Ranking minibinder variants against a DUF3601 protein

The target is a DUF3601 domain-containing protein from Lactobacillales.

Target sequence: MQLNETGTMAVQTSRIIRNVFGDRMYGSGIYDVIDEPNHHTFKLKFRVYNFAGVKFQYENDFFEIYLFLNGEEGLLLSKPNSRYSEISDWDAYLKEIILEIESYIPEKYLKAKGWR

Starting binder sequence: NLPPDNGVDVFILKDNKVLIIDKNDNQYVYDFEKDPEEVKEYETSKGIVKVYIFKDKDDKEYYIAKVGDEPEDFYSLSAETDEQLKEAVKALV

Predicted complex (target, then binder):
């Protein structure tokens, strides 16, 4: 099966996130991939830190990253109106996202897992 | 301790199918009804979660957990033991 351009982008993005999060991540999936002339979307979801969810949502060059701590409302981690094409260093960008996520996690837990 | 991610990407397809892409870009399409080697059930705080186990021609196993009915409710997990799989499933809810 050959992926369309948007599906390929979703896989590439998933791999970038996976490489940066490392052992902080334990579950993942790709969904809502649309590749139409004026509508390109994908969504990625991850389970991280043994209890949290992260969603990466892409639509027509805009992206949003959300953190879900108890399942109902996501906290927006990305800046409003972020553009995928304007990020030159995804590793550096995502490391800042990790720091923001970890600000919600008890220090004792981070140290016990070796993430601090 | 949960098992590390195994670098497998999973797309839920129409018609009760899943596309699995491994870290070497090999692609496999499985039917959730016809193709599982095994379906395990785990009791969790939010009910019973099914894990579909698919096996490729080289006996490599793929674990797909179904936490709900929508494509966003399926997760690719890795596990080396039944206990690791149980812990990963419980952490999904």
């Amino acid at each position: 099966m050959q992926l369309n351009e948007t599906g390929t982008m979703a896989v590439q993005t998933s791999r970038i996130i996976r490489n940066v999060f490392g052992d902080r991540m334990y579950g993942s999936g790709i969904y809502d991939v649309i590749d139409e002339p004026n509508h390109h979307t994908f969504k990625l979801k991850f389970r991280v830190y043994n209890f949290a969810g992260v969603k990466f949502q892409y639509e027509n060059d805009f992206f949003e990253i959300y953190l879900f701590l108890n399942g109902e409302e996501g906290l927006l981690l990305s800046k409003p109106n972020s553009r995928y094409s304007e990020i030159s260093d995804w590793d550096a960008y995502l490391k800042e996202i990790i720091l923001e996520i970890e600000s919600y996690i008890p220090e004792k837990y981070l140290k016990a897992k070796g993430w601090r | 301790n949960l098992p590390p991610d195994n670098g497998v990407d999973v797309f839920i397809l129409k018609d009760n199918k899943v596309l699995i892409i491994d870290k070497n870009d090999n692609q496999y399409v499985y039917d959730f009804e016809k193709d599982p080697e095994e379906v395990k059930e785990y009791e969790t705080s939010k009910g019973i979660v099914k894990v579909y186990i698919f096996k490729d021609k080289d006996d490599k196993e793929y674990y797909i957990a179904k936490v709900g009915d929508e494509p966003e409710d399926f997760y690719s997990l890795s596990a080396e033991t039944d206990e690791q799989l149980k812990e990963a499933v419980k952490a999904l809810v």

All structures and binding changes here are computed, not measured, and reflect how a structure prediction model rates each variant's interface.

1. What do the swaps P4L and L92W do to the starting binder? Result: Predicted affinity is about the same, so the start remains the parent, the best design so far. Binder W92 keeps leucine's contact with target R47 and also reaches target Y26, while binder L4 only grazes target D23. The extra contact brings no net benefit.

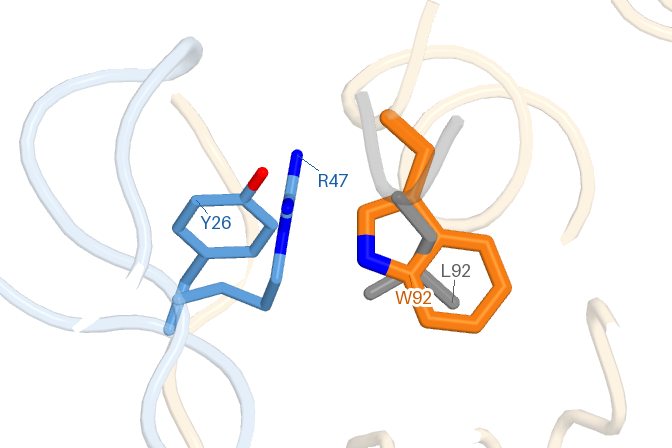
L92W beside target Y26 and R47, with the old side chain gray, the new one orange and target residues blue. Each close-up shows one of several predicted models, with close polar atoms joined by dashes; the description keeps to bonds found in a majority of the models.

2. How does the binder fare with I21V and E72A? Result: It is predicted to bind better and becomes the parent. The shorter V21 draws back from target L3, and binder F11 gains contact with target G7. Binder A72 still rests against target Y31 but loses a backbone hydrogen bond to target K45. This design alone cannot separate the swaps.

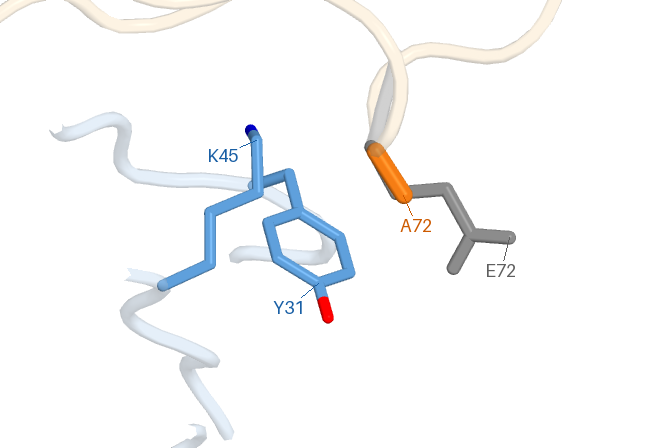
E72A with target Y31 and K45.

3. What if A72E restores the glutamate? Result: The design is level with the parent by the score and is not kept. Either side chain lies against target Y31. This points to I21V as the source of the previous gain, perhaps because a smaller side chain lets its neighbours settle against the target.

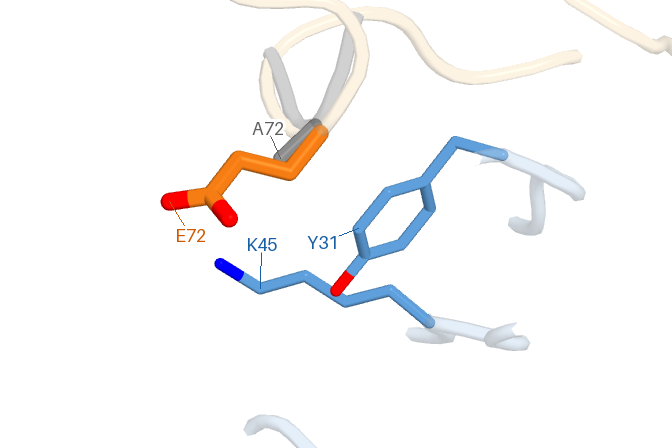
A72E with target Y31 and K45.

4. What comes of D5Q in the binder's opening loop? Result: Predicted affinity hardly moves, and the parent stays. The salt bridge to target R18 becomes a hydrogen bond, and glutamine also reaches target M25 and Y26. These contacts may offset the lost charge pairing.

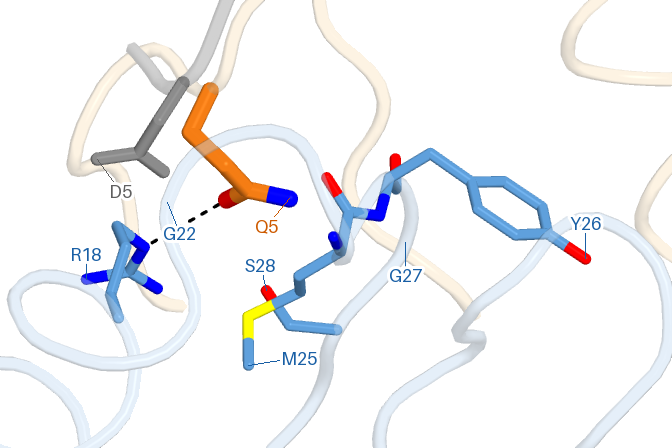
D5Q among target R18, M25, Y26 and nearby residues.

5. What happens with F11Y and A72L together? Result: Predicted affinity is far lower, and neither is kept. On the binder's first strand, Y11 keeps target V11 and I30 and meets S14, but leaves L3, G7 and V33. Binder residue 72 moves from target Y31 to K45, and binder S76 loses its backbone pairing with target S28. The disturbance is widespread, and either swap could contribute.

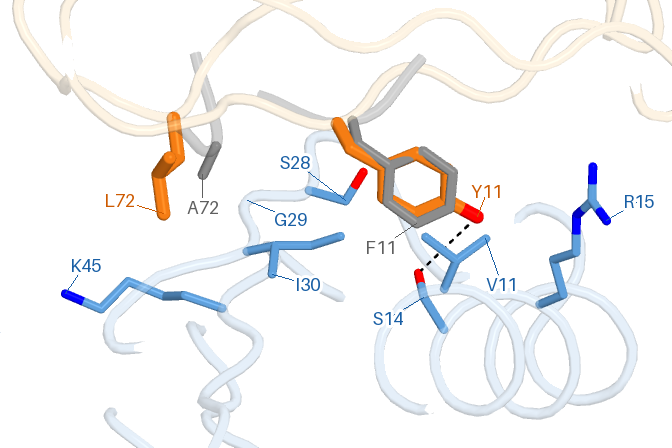
F11Y and A72L, with the old binder laid onto the new pose, near target V11, S14, I30 and K45.

6. And if F11Y is paired with L2K? Result: This design is predicted to bind about as well as the parent, which stays. Binder K2 hydrogen-bonds to the backbone of target D23 and M25, while binder Y11 retains target L3 and V33. Tyrosine thus seems tolerable in some settings, although lysine could be masking a cost.

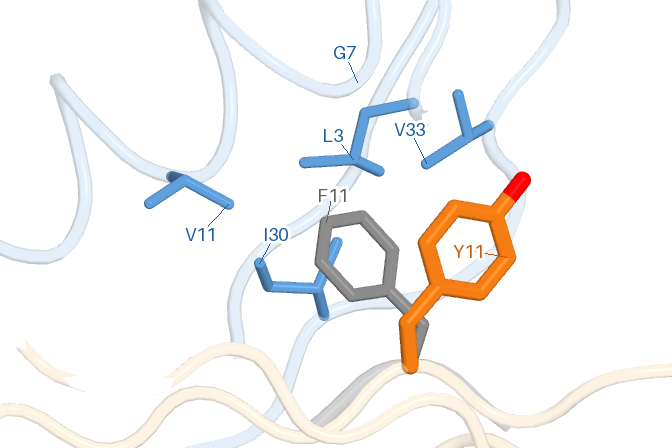
F11Y with target L3, G7, V11, I30 and V33.

7. How do F11I and A91E affect the design? Result: It is far superior by the score and becomes the parent. Binder I11 contacts only target I30, but neighbouring I12 gains a backbone hydrogen bond to that residue, and binder V21 and P71 reach target V11 and Y31, respectively. In the binder's helix, E91 keeps its backbone bond to target Y26 and loses the one to R47. A β-branched isoleucine may favor strand pairing, though the gain belongs to both swaps jointly.

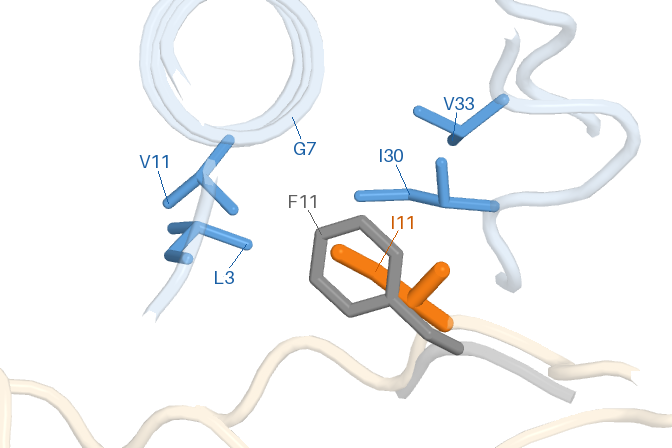
F11I with target L3, G7, V11, I30 and V33.

8. What does V10A do on the same strand? Result: Predicted affinity is higher, and this is the new parent. The backbone bond to target I30 persists, while binder D5 and V8 lose some contact with target R18. The contacts do not explain the gain.

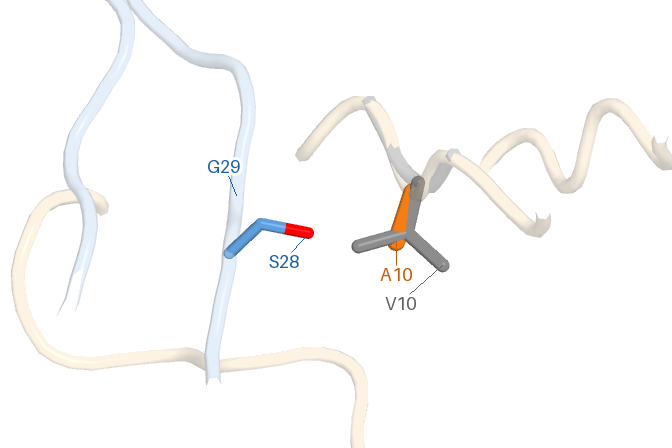
V10A beside target S28 and G29.

9. What follows from D22Q and V29I? Result: The design is predicted to bind much worse and is set aside. Binder Q22 keeps the backbone bond to target R15, and binder I29 still touches target M1. Removing a negative charge near arginine might matter, but the largely unchanged contacts offer no clear cause.

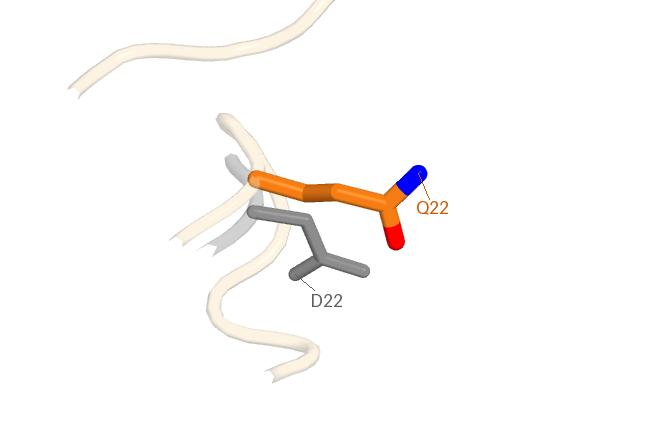
D22Q, with no target residue close enough to be drawn.

10. How does the pair L19F and Y75K compare? Result: It is far inferior by the score, so the parent stands. Binder Y75 lies across target G27, S28, K45 and R47, whereas lysine finds no lasting contact, and the binder shifts. Losing the ring and placing a positive charge near basic residues is a plausible cause. Binder F19, which touches target M1 as well as L3, may also contribute.

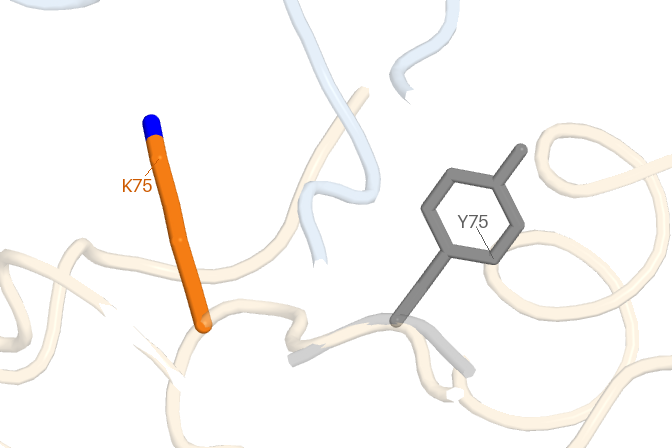
Y75K, with the old binder laid onto the new pose and no target residue close enough to be drawn.

11. What about I11P with E91W? Result: Predicted affinity is lower, and both are dropped. Binder P11 touches target G29 and makes a backbone bond to target I30, but binder A10 loses its own bond there. Binder W91 lies against target Y26 and N50 without the former backbone bond to Y26. Proline lacks an amide hydrogen and may distort the strand, though its effect is not isolated.

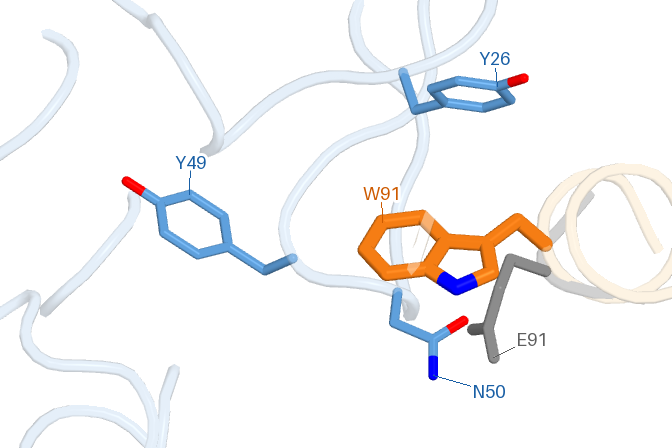
E91W with target Y26, Y49 and N50.

12. Does A72Y change anything? Result: Predicted binding is essentially unchanged, and alanine stays. Tyrosine meets target Y31 just as alanine does, and its ring finds no new partner.

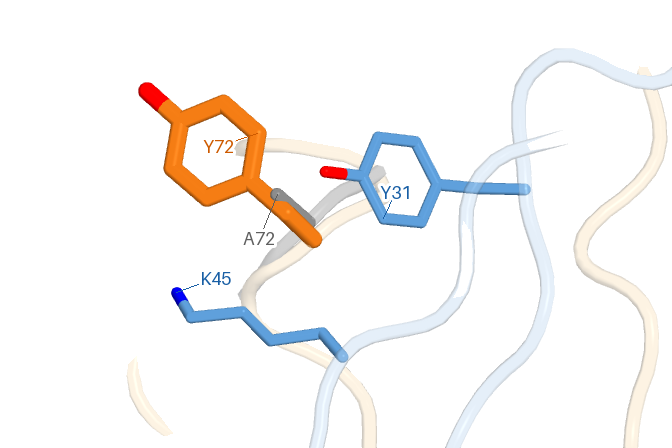
A72Y with target Y31 and K45.

13. Where do A10I and E91Y leave the design? Result: It is comparable to the parent by the score and does not replace it. Binder I10 keeps the backbone bond to target I30 and adds contact with G29. Binder Y91 trades target Y26 for R47 and N50, while binder L77 takes up contact with Y26, so the changes may balance.

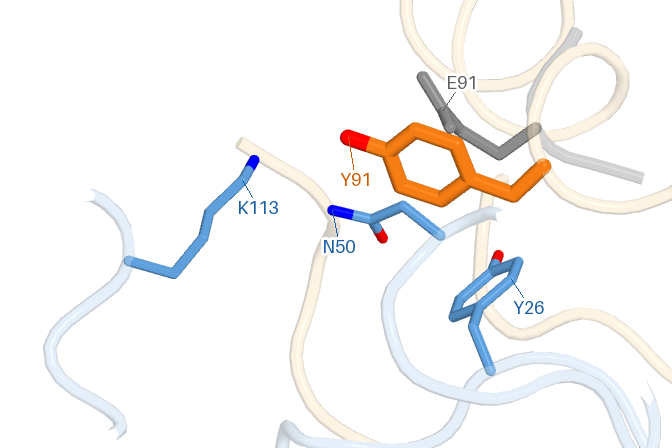
E91Y with target Y26, N50 and K113.

14. What does A72L do alone? Result: The binder is predicted to bind worse, and the parent is retained. Binder L72 touches target Y31 and makes a backbone bond to K45, but binder P71 loses its contact with Y31. Since glutamate and tyrosine are tolerated here, leucine's branched shape is a likelier problem than size. It may also account for part of the drop in design 5.

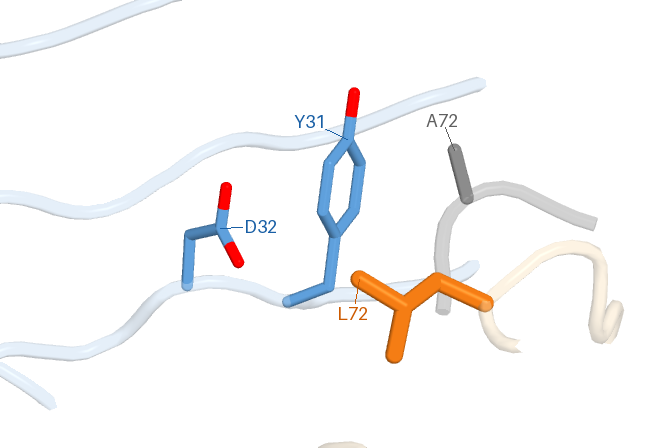
A72L, with the old binder laid onto the new pose, near target Y31 and D32.

15. What is the effect of Q27F and Y75A? Result: Predicted affinity is much lower, and neither is carried forward. The model cannot place this binder reliably, so its contacts are unknown. The swaps remove both the amide that bonds to the backbone of target L3 and the ring that covers target G27, S28, K45 and R47. Either loss could matter.

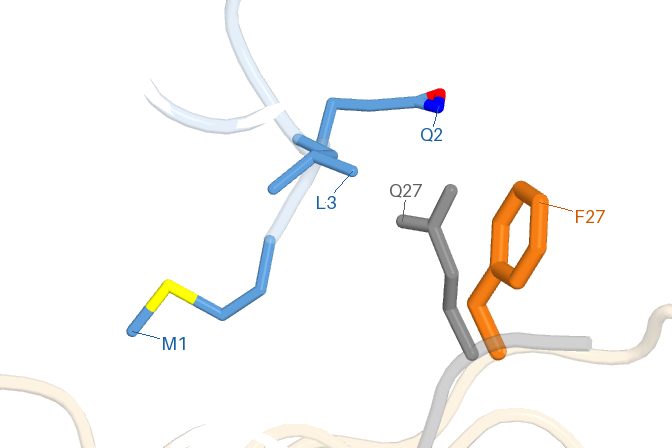
Q27F, with the variant laid onto the earlier design's pose, near target M1, Q2 and L3.

16. How do D25Q and E91H fare? Result: The score puts them about even with the parent, which stays. Binder Q25 gives up the salt bridge to target R15, while binder H91 leaves target Y26 and forms hydrogen bonds with R47 and N50. Either the salt bridge is dispensable or histidine compensates.

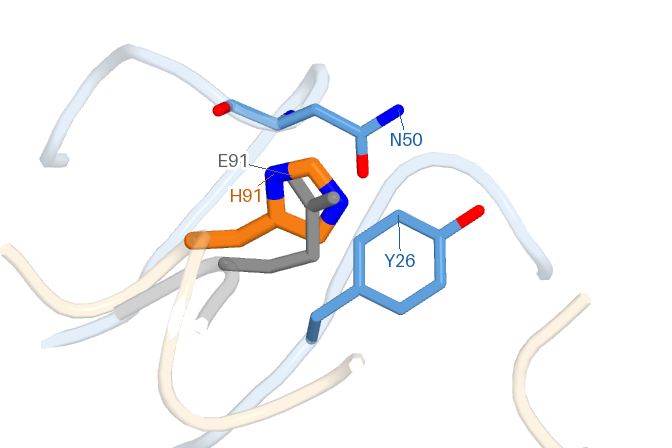
E91H with target Y26 and N50.

17. What happens when A10W accompanies E91N? Result: The design is predicted to bind far worse and is not kept. Binder N91 preserves the contacts with target Y26. Binder W10 keeps its backbone bond but presses against target S28 and G29, as binder Y75 loses target S28 and binder D9 loses target I30. Crowding by tryptophan is a reasonable inference, though neither swap is tested alone.

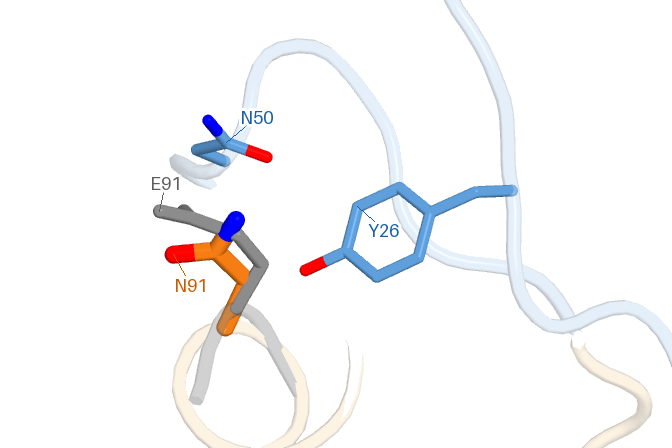
E91N with target Y26 and N50.

The best overall is design 8, which carries V10A, F11I, I21V, E72A and A91E and is predicted to bind far better than the start.

Final binder sequence: NLPPDNGVDAIILKDNKVLIVDKNDNQYVYDFEKDPEEVKEYETSKGIVKVYIFKDKDDKEYYIAKVGDEPADFYSLSAETDEQLKEAVKELV

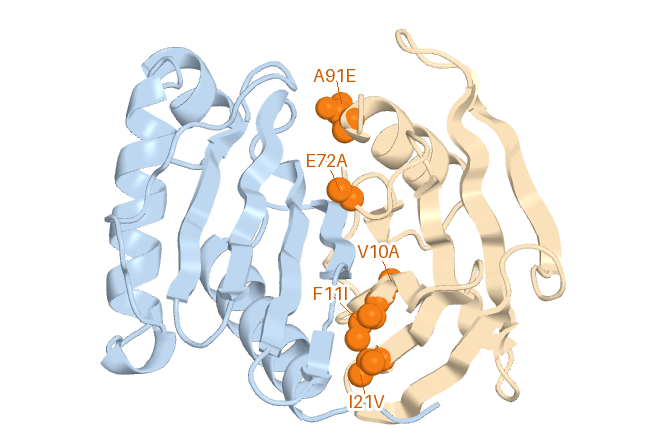
The final complex, with the target pale blue, the binder pale orange and side chains that differ from the start as orange spheres.

What does this target want from a binder? The predictions favor backbone pairing with its strand, from binder residues 10 and 12 to target I30 and from binder S76 to target S28. Compact side chains suit the region around the binder's first strand: alanine at 10 (with isoleucine tolerated alongside E91Y), valine at 21, and isoleucine at 11, whose gain comes together with A91E. They also favor keeping binder Y75 over target G27, S28, K45 and R47, since both designs that replace it fall sharply, though each has a second swap.

In the best model, binder D5 and D9 pair with target R18, binder D25 pairs with target R15, and binder Q27 bonds to the backbone of target L3. Binder positions 72 and 91 accept several side chains. The predictions disfavor leucine at 72 and, on the evidence of paired swaps, tryptophan at 10, proline at 11, and D22Q with V29I.